The target is a cupin from Chloroflexota, and the sequence used here may be a single domain of the protein. The site is a surface of β-strands and adjoining loops that mixes hydrophobic, polar and charged side chains. The binder is a helical minibinder of 87 residues.

Target sequence: MEAYNFLQNVFSSEQELPSDSILSRTLMQNDDMRVILFQFAPGQELSEHTASKPAILHFLSGTARVTLGEDAKSANPNTFIYMQPHLPHSILAETQVAMLLIMLEKGK

Starting binder sequence: SLKLQAERFVEDFFIAFAMASAKFERYRRKGEKKKARKVLEEFKEKTRAFFEEVEANPLAKEAYERYKRENPQDAKAFEEFMKRYLQ

Co-folded model of the target and the binder:
Amino acid sequence: MEAYNFLQNVFSSEQELPSDSILSRTLMQNDDMRVILFQFAPGQELSEHTASKPAILHFLSGTARVTLGEDAKSANPNTFIYMQPHLPHSILAETQVAMLLIMLEKGK
Amino acid sequence: SLKLQAERFVEDFFIAFAMASAKFERYRRKGEKKKARKVLEEFKEKTRAFFEEVEANPLAKEAYERYKRENPQDAKAFEEFMKRYLQ
């Protein structure tokens, strides 16, 4: 068991996505957390939903419109969002987007 | 742990639902009936496989029931989607 995970590059900006696609890939997971890369083609969306665990969205490239509870916000590269459990949220990609979803295992 | 694996199995299904429902509604809104139907067919199979596991695995069943209690909006949205489009 390594004391750390080291990922030099989590995605390639040169990777073409199929039109109308969302790709996801688990970059790492352990008992404390999961880190998932999402890549959205333009116009793709995760519809409004919640989660029972705290989560972070970190945008790596592209722009998106996000809803957080009742608030609508623009997300750009380097946008960082921490969400408490049960916060309704949605994501609509305006361009091709790369985003990390980090799900935390709190309270266990 | 097997309990954590079951919890993540349920989480992954609801992420898949969020993706499929958005794609389906987008295709419906644009009048792309063939693409909308294909999304439903694919998600219907994923839903069937999900419930097969829930019925066969007590830990998955427990995780699904807990997810519904903790995320009632998600549960309601999924149940309504099933009734309207997957029956």
């Amino acid at each position: 068991m390594e004391a750390y995970n080291f990922l030099q590059n989590v995605f390639s900006s040169e990777q073409e996505l199929p039109s109308d696609s969302i790709l996801s890939r688990t970059l790492m997971q352990n008992d404390d957390m999961r880190v998932i890369l999402f890549q959205f083609a333009p116009g793709q969306e995760l519809s409004e939903h919640t989660a029972s665990k705290p989560a972070i969205l970190h945008f790596l490239s592209g722009t998106a419109r996000v809803t957080l509870g009742e608030d609508a916000k623009s997300a750009n590269p380097n946008t960082f969002i921490y969400m408490q459990p049960h916060l309704p949220h949605s994501i609509l990609a305006e361009t091709q987007v790369a985003m990390l979803l980090i799900m935390l295992e709190k309270g266990k | 742990s097997l309990k954590l694996q079951a919890e993540r199995f349920v989480e992954d299904f609801f992420i898949a639902f969020a993706m499929a429902s958005a794609k389906f509604e987008r295709y419906r809104r644009k009048g792309e009936k063939k693409k909308a139907r294909k999304v439903l067919e694919e998600f219907k199979e994923k839903t069937r496989a999900f419930f097969e596991e829930v019925e066969a695995n007590p830990l998955a069943k427990e995780a699904y029931e807990r997810y519904k209690r903790e995320n009632p909006q998600d549960a309601k949205a999924f149940e309504e989607f099933m009734k309207r489009y997957l029956q």

All structures and outcomes here are computed predictions, and none has been tested experimentally. Each variant is made from, and compared with, the best design so far, called the parent.

## Variant 1: Ala22→Asn

Ala22, in the binder's first helix, rests against the target's Glu45 and Ser47. What Ala22→Asn does to predicted binding is reduce it sharply, so the parent stays.

The asparagine still lies on Glu45 and hydrogen bonds to it, but no longer meets Ser47. Elsewhere, binder Glu11 comes off target Met103. The helix probably sits too close to the target here to take a larger side chain, even one that finds a polar partner.

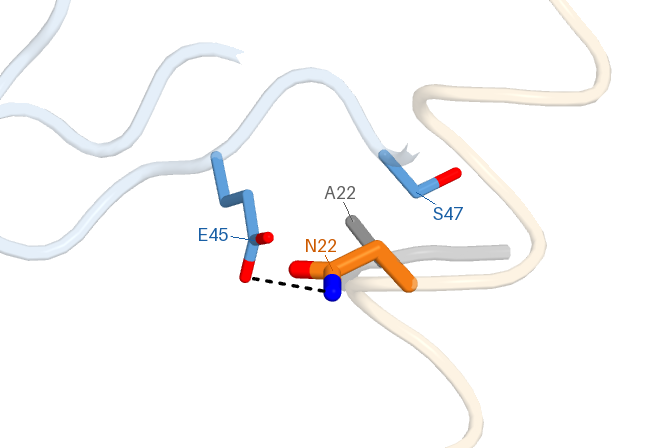
Binder Ala22→Asn beside target Glu45 and Ser47, with the old side chain in gray, the new one in orange and target residues in blue. Dashes in these pictures mark polar contacts in a single prediction; the description keeps to bonds found in a majority of the models.

## Variant 2: Leu4→Lys

Near the start of the first helix, binder Leu4 leans on the target's acidic Asp31 and Glu105. In the Leu4→Lys variant, the binder's modelled hold on the target is far weaker, and the change is dropped.

No reliable bound arrangement emerges, so the lysine's contacts cannot be read. A positive charge looks like a natural match for these neighbours, but leucine's nonpolar bulk may matter more.

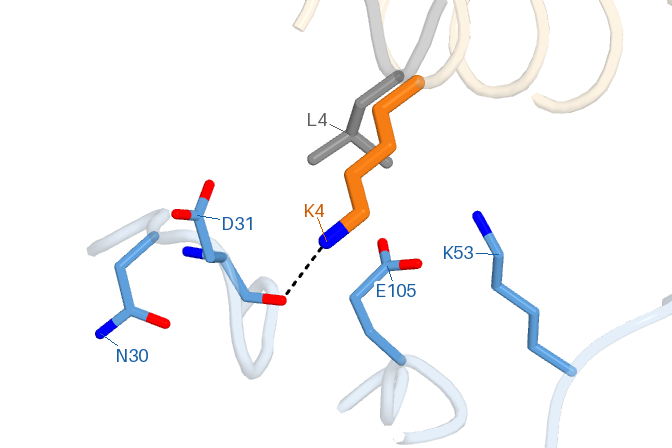
Binder Leu4→Lys with target Asn30, Asp31, Lys53 and Glu105.

## Variant 3: Glu11→Gln

Binder Glu11, also in the first helix, forms salt bridges with target Arg34 and Lys53 and lies against Lys53 and Met103. The predicted outcome of Glu11→Gln for engagement of the target is a loss, so glutamate stays.

Glutamine only grazes the target's Arg34, Ser52 and Met103. It has nearly the shape of glutamate but no charge, which suggests that this basic patch needs the carboxylate itself.

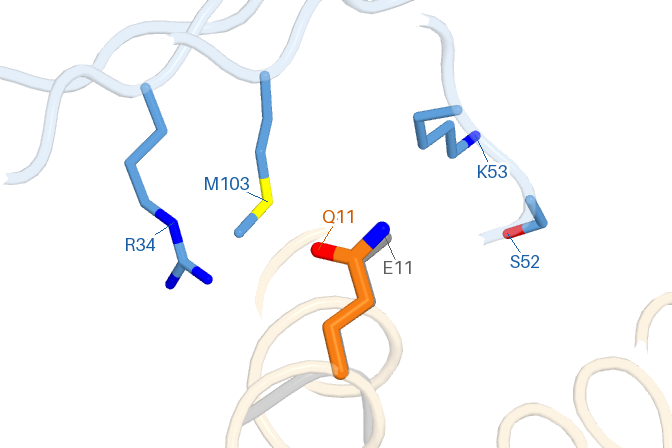
Binder Glu11→Gln with target Arg34, Ser52, Lys53 and Met103.

## Variant 4: Met19→Ala and Gln73→Met

Met19, in the binder's first helix, packs against target Ile22 and Leu46, while Gln73, in the fourth helix, just reaches target Pro88. With Met19→Ala and Gln73→Met together, predicted affinity increases, and this variant becomes the parent.

Ala19 makes only light contact with the target's Ile22, Glu45 and Leu46, whereas Met73 settles against its Glu48 and His49. Binder Ala18 gains contact with target Leu46, and binder Glu11 loses it with target Met103. The smaller residue may let the first helix seat better, the methionine may add useful packing, or both; the effects cannot be separated.

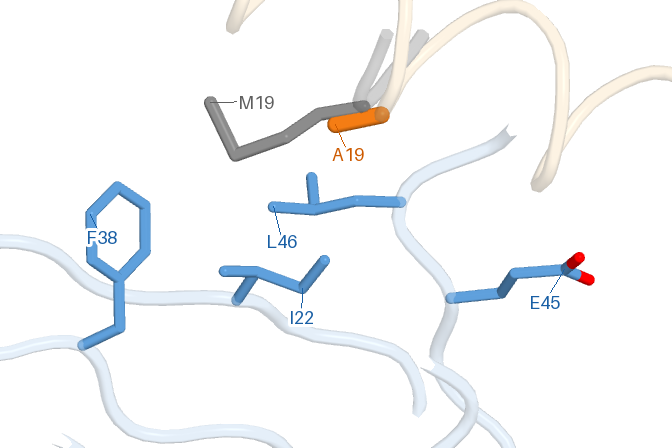
Binder Met19→Ala with target Ile22, Phe38, Glu45 and Leu46.

## Variant 5: Leu4→Gln

In the new parent, binder Leu4 still rests on target Asp31 and Glu105. Per the model, Leu4→Gln probably lowers affinity for the target by a wide margin, and leucine is kept.

Glutamine hydrogen bonds to the backbone of Asp31 but gives up the packing, and binder Glu11 loses its salt bridge to target Arg34. A neutral polar residue thus fails as a charged one does. Leucine may hold this end of the helix in position for the salt bridges nearby.

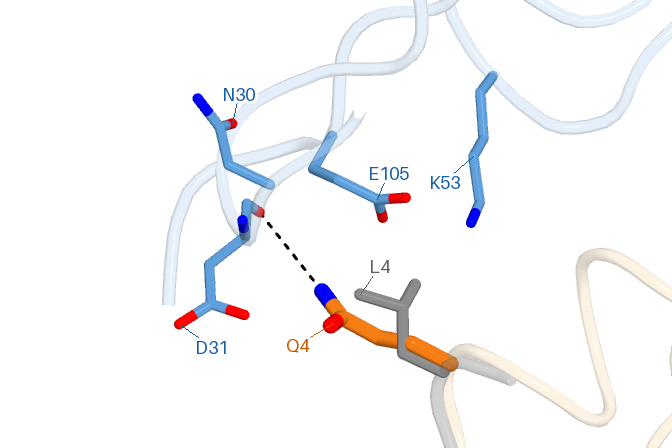
Binder Leu4→Gln with target Asn30, Asp31, Lys53 and Glu105.

## Variant 6: Ile15→Thr and Tyr67→Trp

Binder Ile15 sits on target Phe38 from the first helix, and Tyr67, in the third helix, brushes target Thr50. Together, Ile15→Thr and Tyr67→Trp are predicted to render the binder much less potent at binding the target. Neither is carried forward.

The complex is too uncertain to assign new contacts. Threonine would offer a smaller, more polar surface to the phenylalanine ring, and tryptophan could crowd the loop around Thr50. Either or both could be responsible.

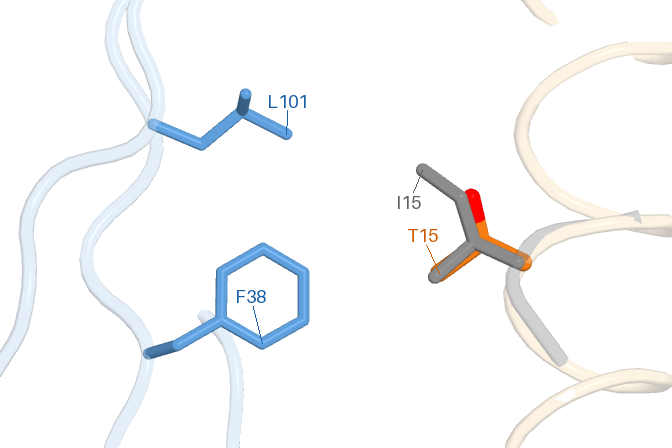
Binder Ile15→Thr near target Phe38 and Leu101, with the variant superimposed on the parent's pose.

## Variant 7: Ala19→Ile

The parent's Ala19 lies at the fringe of target Ile22, Glu45 and Leu46. What Ala19→Ile does to computed binding is reduce it, so alanine remains.

The isoleucine does pack against target Ile22, and binder Arg8 picks up target Gln29. However, binder Leu4 leaves target Glu105, and binder Glu7 loses its salt bridge with target Lys53. A branched side chain here may shift the helix and loosen its N-terminal end. This fits a preference for a small residue, though it does not establish that alanine drove the gain in variant 4.

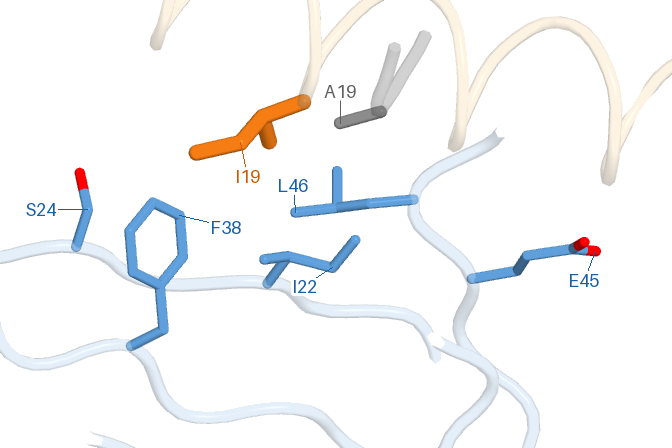
Binder Ala19→Ile with target Ile22, Phe38, Glu45 and Leu46.

## Variant 8: Asp12→Glu and Ala18→Trp

In the binder's first helix, Asp12 forms a salt bridge with target Arg34. Ala18 nestles against target Leu46 and His49, and its backbone hydrogen bonds to target Ser47. With Asp12→Glu and Ala18→Trp, the binder's predicted hold on the target is much weaker, and the parent is retained.

Glu12 finds no lasting partner, while Trp18 keeps the contacts that alanine made. Binder Arg8 gains target Thr26, but binder Leu4 lifts off target Asp31 and Glu105, and binder Glu7 separates from target Lys53. The longer acid may miss Arg34, or the large ring may tilt the helix; the blame cannot be assigned to one change.

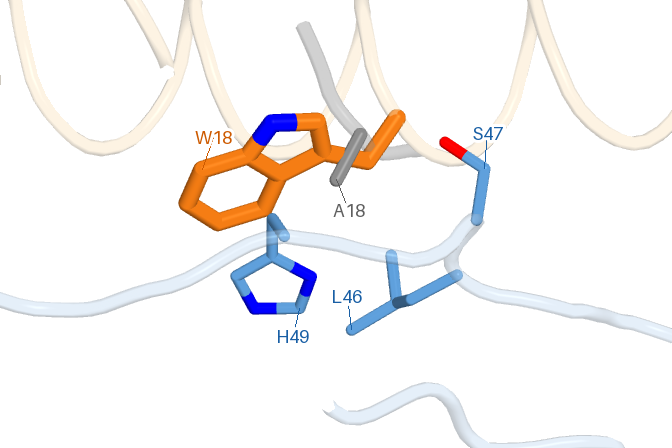
Binder Ala18→Trp with target Leu46, Ser47 and His49.

## Variant 9: Glu70→Gly

Glu70, in the binder's third helix, lies against target Ser52 and hydrogen bonds through its backbone to target His86. The modelled outcome of Glu70→Gly for engagement of the target is a loss, and glutamate is kept.

The backbone bond survives and binder Ile15 gains contact with target Leu46, but the Ser52 contact goes with the side chain. That loss, perhaps with glycine's tendency to loosen a helix, is the likely cause.

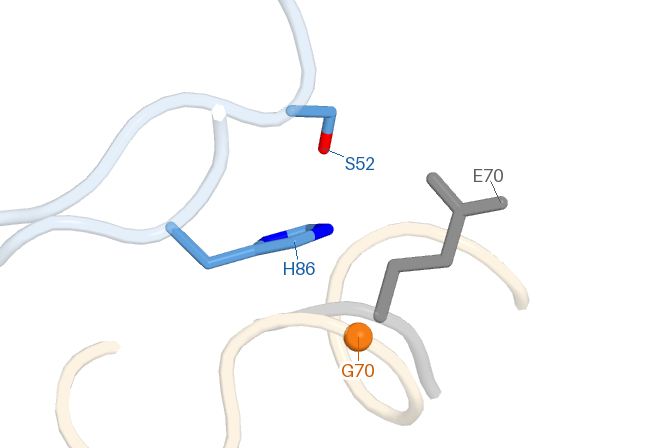
Binder Glu70→Gly with target Ser52 and His86.

## Variant 10: Arg8→Tyr and Ala22→Gly

Binder Arg8 forms a salt bridge with target Glu105 and a hydrogen bond to the backbone of Asn30. It also lies against target Arg34, despite the like charge there and on nearby Lys53. Binder Ala22 rests on target Glu45 and Ser47. With Arg8→Tyr and Ala22→Gly, computed affinity falls steeply relative to the parent, and both are discarded.

Tyr8 packs against target Gln29 and Arg34 without arginine's polar links, and Gly22 hardly reaches alanine's partners. Binder Met73 gains target Thr50, but binder Leu4 and Glu7 lose their packing and salt bridge, respectively. Each change removes something plausibly useful, so their shares are unknown.

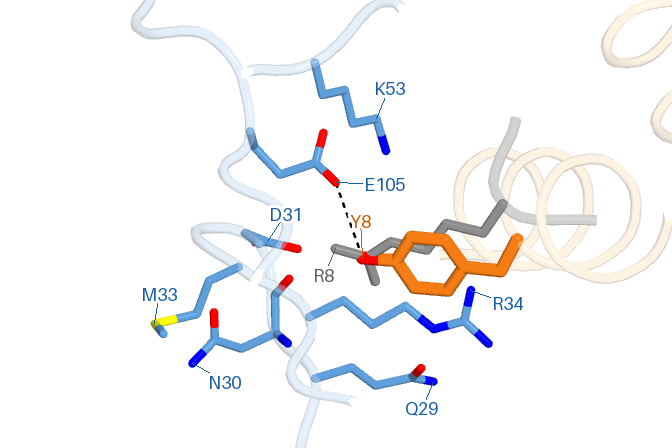
Binder Arg8→Tyr with target Gln29, Asn30, Arg34, Lys53 and Glu105.

## Variant 11: Ala22→Tyr

Binder Ala22 presents just a methyl group to target Glu45 and Ser47. Per the model, Ala22→Tyr probably lowers affinity greatly, so the parent stands.

Tyrosine lies along target Gln44 and Glu45 and hydrogen bonds to the backbone of Gly43. On either side, binder Ser21 loses its hydrogen bond to target Ser47, and binder Lys23 stops packing against target Asp20. The ring seems to gain its contacts by pushing its neighbours away from theirs.

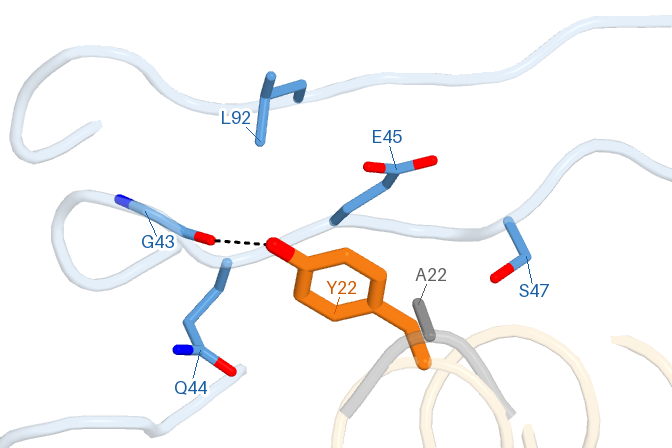
Binder Ala22→Tyr with target Gly43, Gln44, Glu45 and Ser47.

## Variant 12: Ala22→Ile

This variant places a branched, nonpolar residue where binder Ala22 meets target Glu45 and Ser47. Ala22→Ile is predicted to render the binder far less potent at binding the target, and alanine is retained.

No dependable binding mode is found. Amide, aromatic and aliphatic replacements all fare badly, which points to size rather than polarity as the problem.

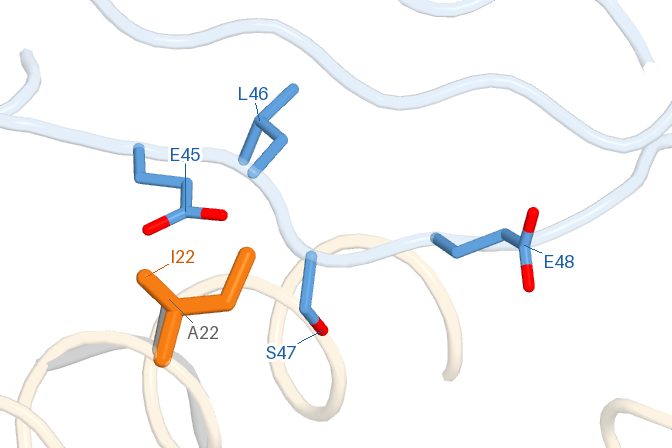
Binder Ala22→Ile near target Glu45, Leu46, Ser47 and Glu48, with the variant superimposed on the parent's pose.

## Variant 13: Asp74→Asn

Asp74, in the binder's fourth helix, sits against target His49 and Thr50 and hydrogen bonds to the side chain and backbone of Thr50. What Asp74→Asn does to predicted binding is improve it, and this variant becomes the parent.

Asparagine keeps the hydrogen bonds and the His49 contact. Its packing against Thr50 is lost, as is that of binder Met73 against target Glu48, so the contacts alone do not explain the gain. A neutral amide may be easier to bury, or may avoid repulsion from Glu48.

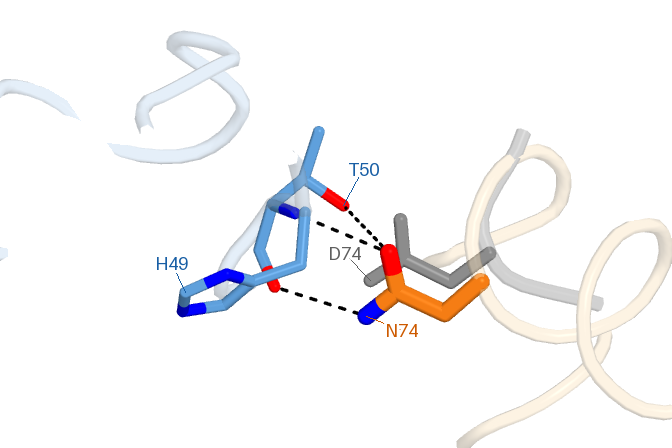
Binder Asp74→Asn with target His49 and Thr50.

## Variant 14: Leu4→Lys

Lysine returns to binder position 4, now in a parent whose Leu4 rests on target Asp31. In this Leu4→Lys variant, the binder's computed hold on the target is again far weaker, and leucine stays.

This time the contacts can be read, and lysine only skims Asp31 and Glu105. Binder Arg8 gains target Gln29 but loses its salt bridge to Glu105, and the bridge from binder Glu7 to target Lys53 also breaks. As with glutamine, replacing leucine appears to unsettle the neighbouring charge pairs.

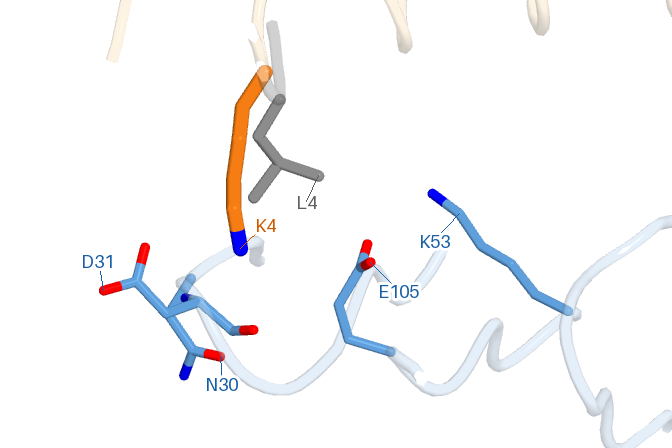
Binder Leu4→Lys in the later parent, with target Asn30, Asp31, Lys53 and Glu105.

## Variant 15: Ser21→Ala

Ser21, in the binder's first helix, hydrogen bonds to target Ser47. The predicted outcome of Ser21→Ala for engagement of the target is essentially no change, so the parent keeps serine.

Alanine cannot make that bond and only skirts Ser47. The bond may contribute little, or alanine's strong preference for helices may offset its loss.

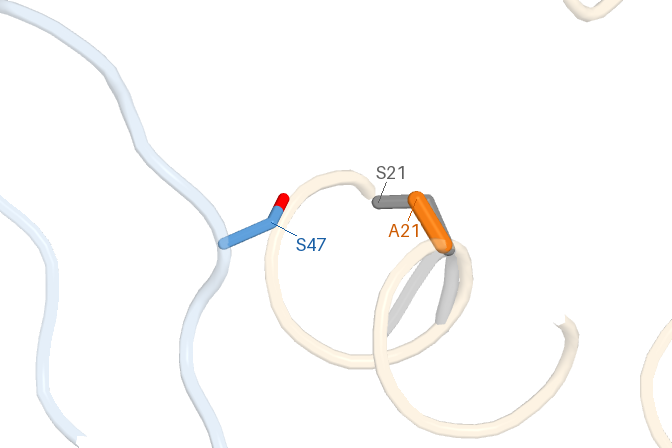
Binder Ser21→Ala with target Ser47.

## Variant 16: Tyr67→His

Binder Tyr67 makes only glancing contact with target Thr50. With Tyr67→His, modelled affinity increases relative to the parent, and the change is kept.

Histidine has no persistent contact with the target, so its effect is probably indirect. Binder Asn71, in the loop between the third and fourth helices, now packs against target Ala51 and hydrogen bonds to its backbone. It also bonds to the side chain of target Ser52 in place of the backbone. Binder Glu70 and Asn74 lose packing against target Ser52 and His49, respectively. The smaller ring may give the two loops room to fit together better.

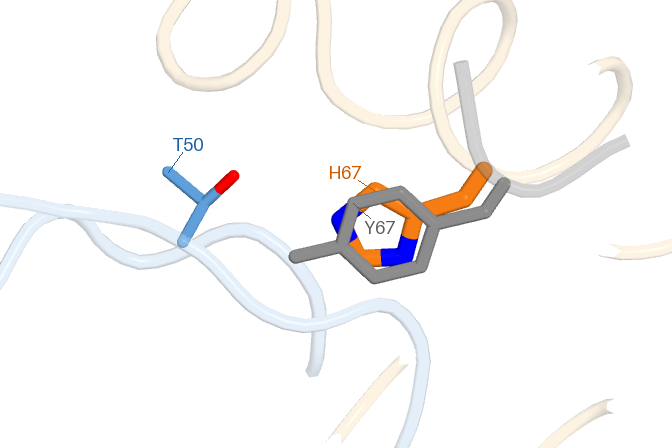
Binder Tyr67→His with target Thr50.

## The resulting design

The best design overall is variant 16, which carries Met19→Ala, Tyr67→His, Gln73→Met and Asp74→Asn. It is predicted to bind far better than the starting design, and its interface is modelled with confidence.

Final binder sequence: SLKLQAERFVEDFFIAFAAASAKFERYRRKGEKKKARKVLEEFKEKTRAFFEEVEANPLAKEAYERHKRENPMNAKAFEEFMKRYLQ

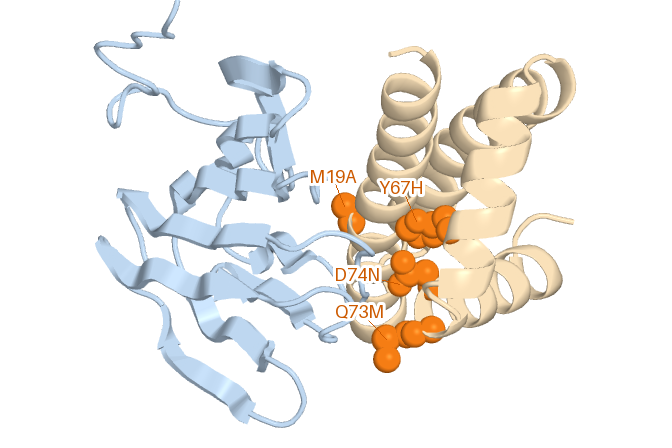
The final complex, with the target in pale blue, the binder in pale orange and the side chains that differ from the start as orange spheres.

## What this target wants from a binder

The predictions favor a first helix with Leu4 packed beside the target's Asp31 and Glu105, and a negative charge at position 11 facing its Arg34 and Lys53. Binder Glu7, Arg8 and Asp12 complete the charged network, and Ile15 covers target Phe38 and Leu46, although none of these is tested alone.

Further along, the predictions favor small side chains against the target's Glu45 to Ser47. Alanine does best at binder position 22, beats isoleucine at 19, and at 18 sits where the backbone bonds to target Ser47. Position 21 accepts serine or alanine.

Facing the target loop from Glu48 to Ser52, the favored binder residues are glutamate over glycine at 70, neutral asparagine over aspartate at 74, and histidine over tyrosine at 67, with Asn71 supplying hydrogen bonds. Met73 packs here too, but its benefit is seen only together with Ala19.

The predictions argue against lysine or glutamine at binder position 4, removing the charge at 11, and adding bulk at 19 or 22. A new local contact is a poor guide on this surface, because it often comes with the loss of others along the helix.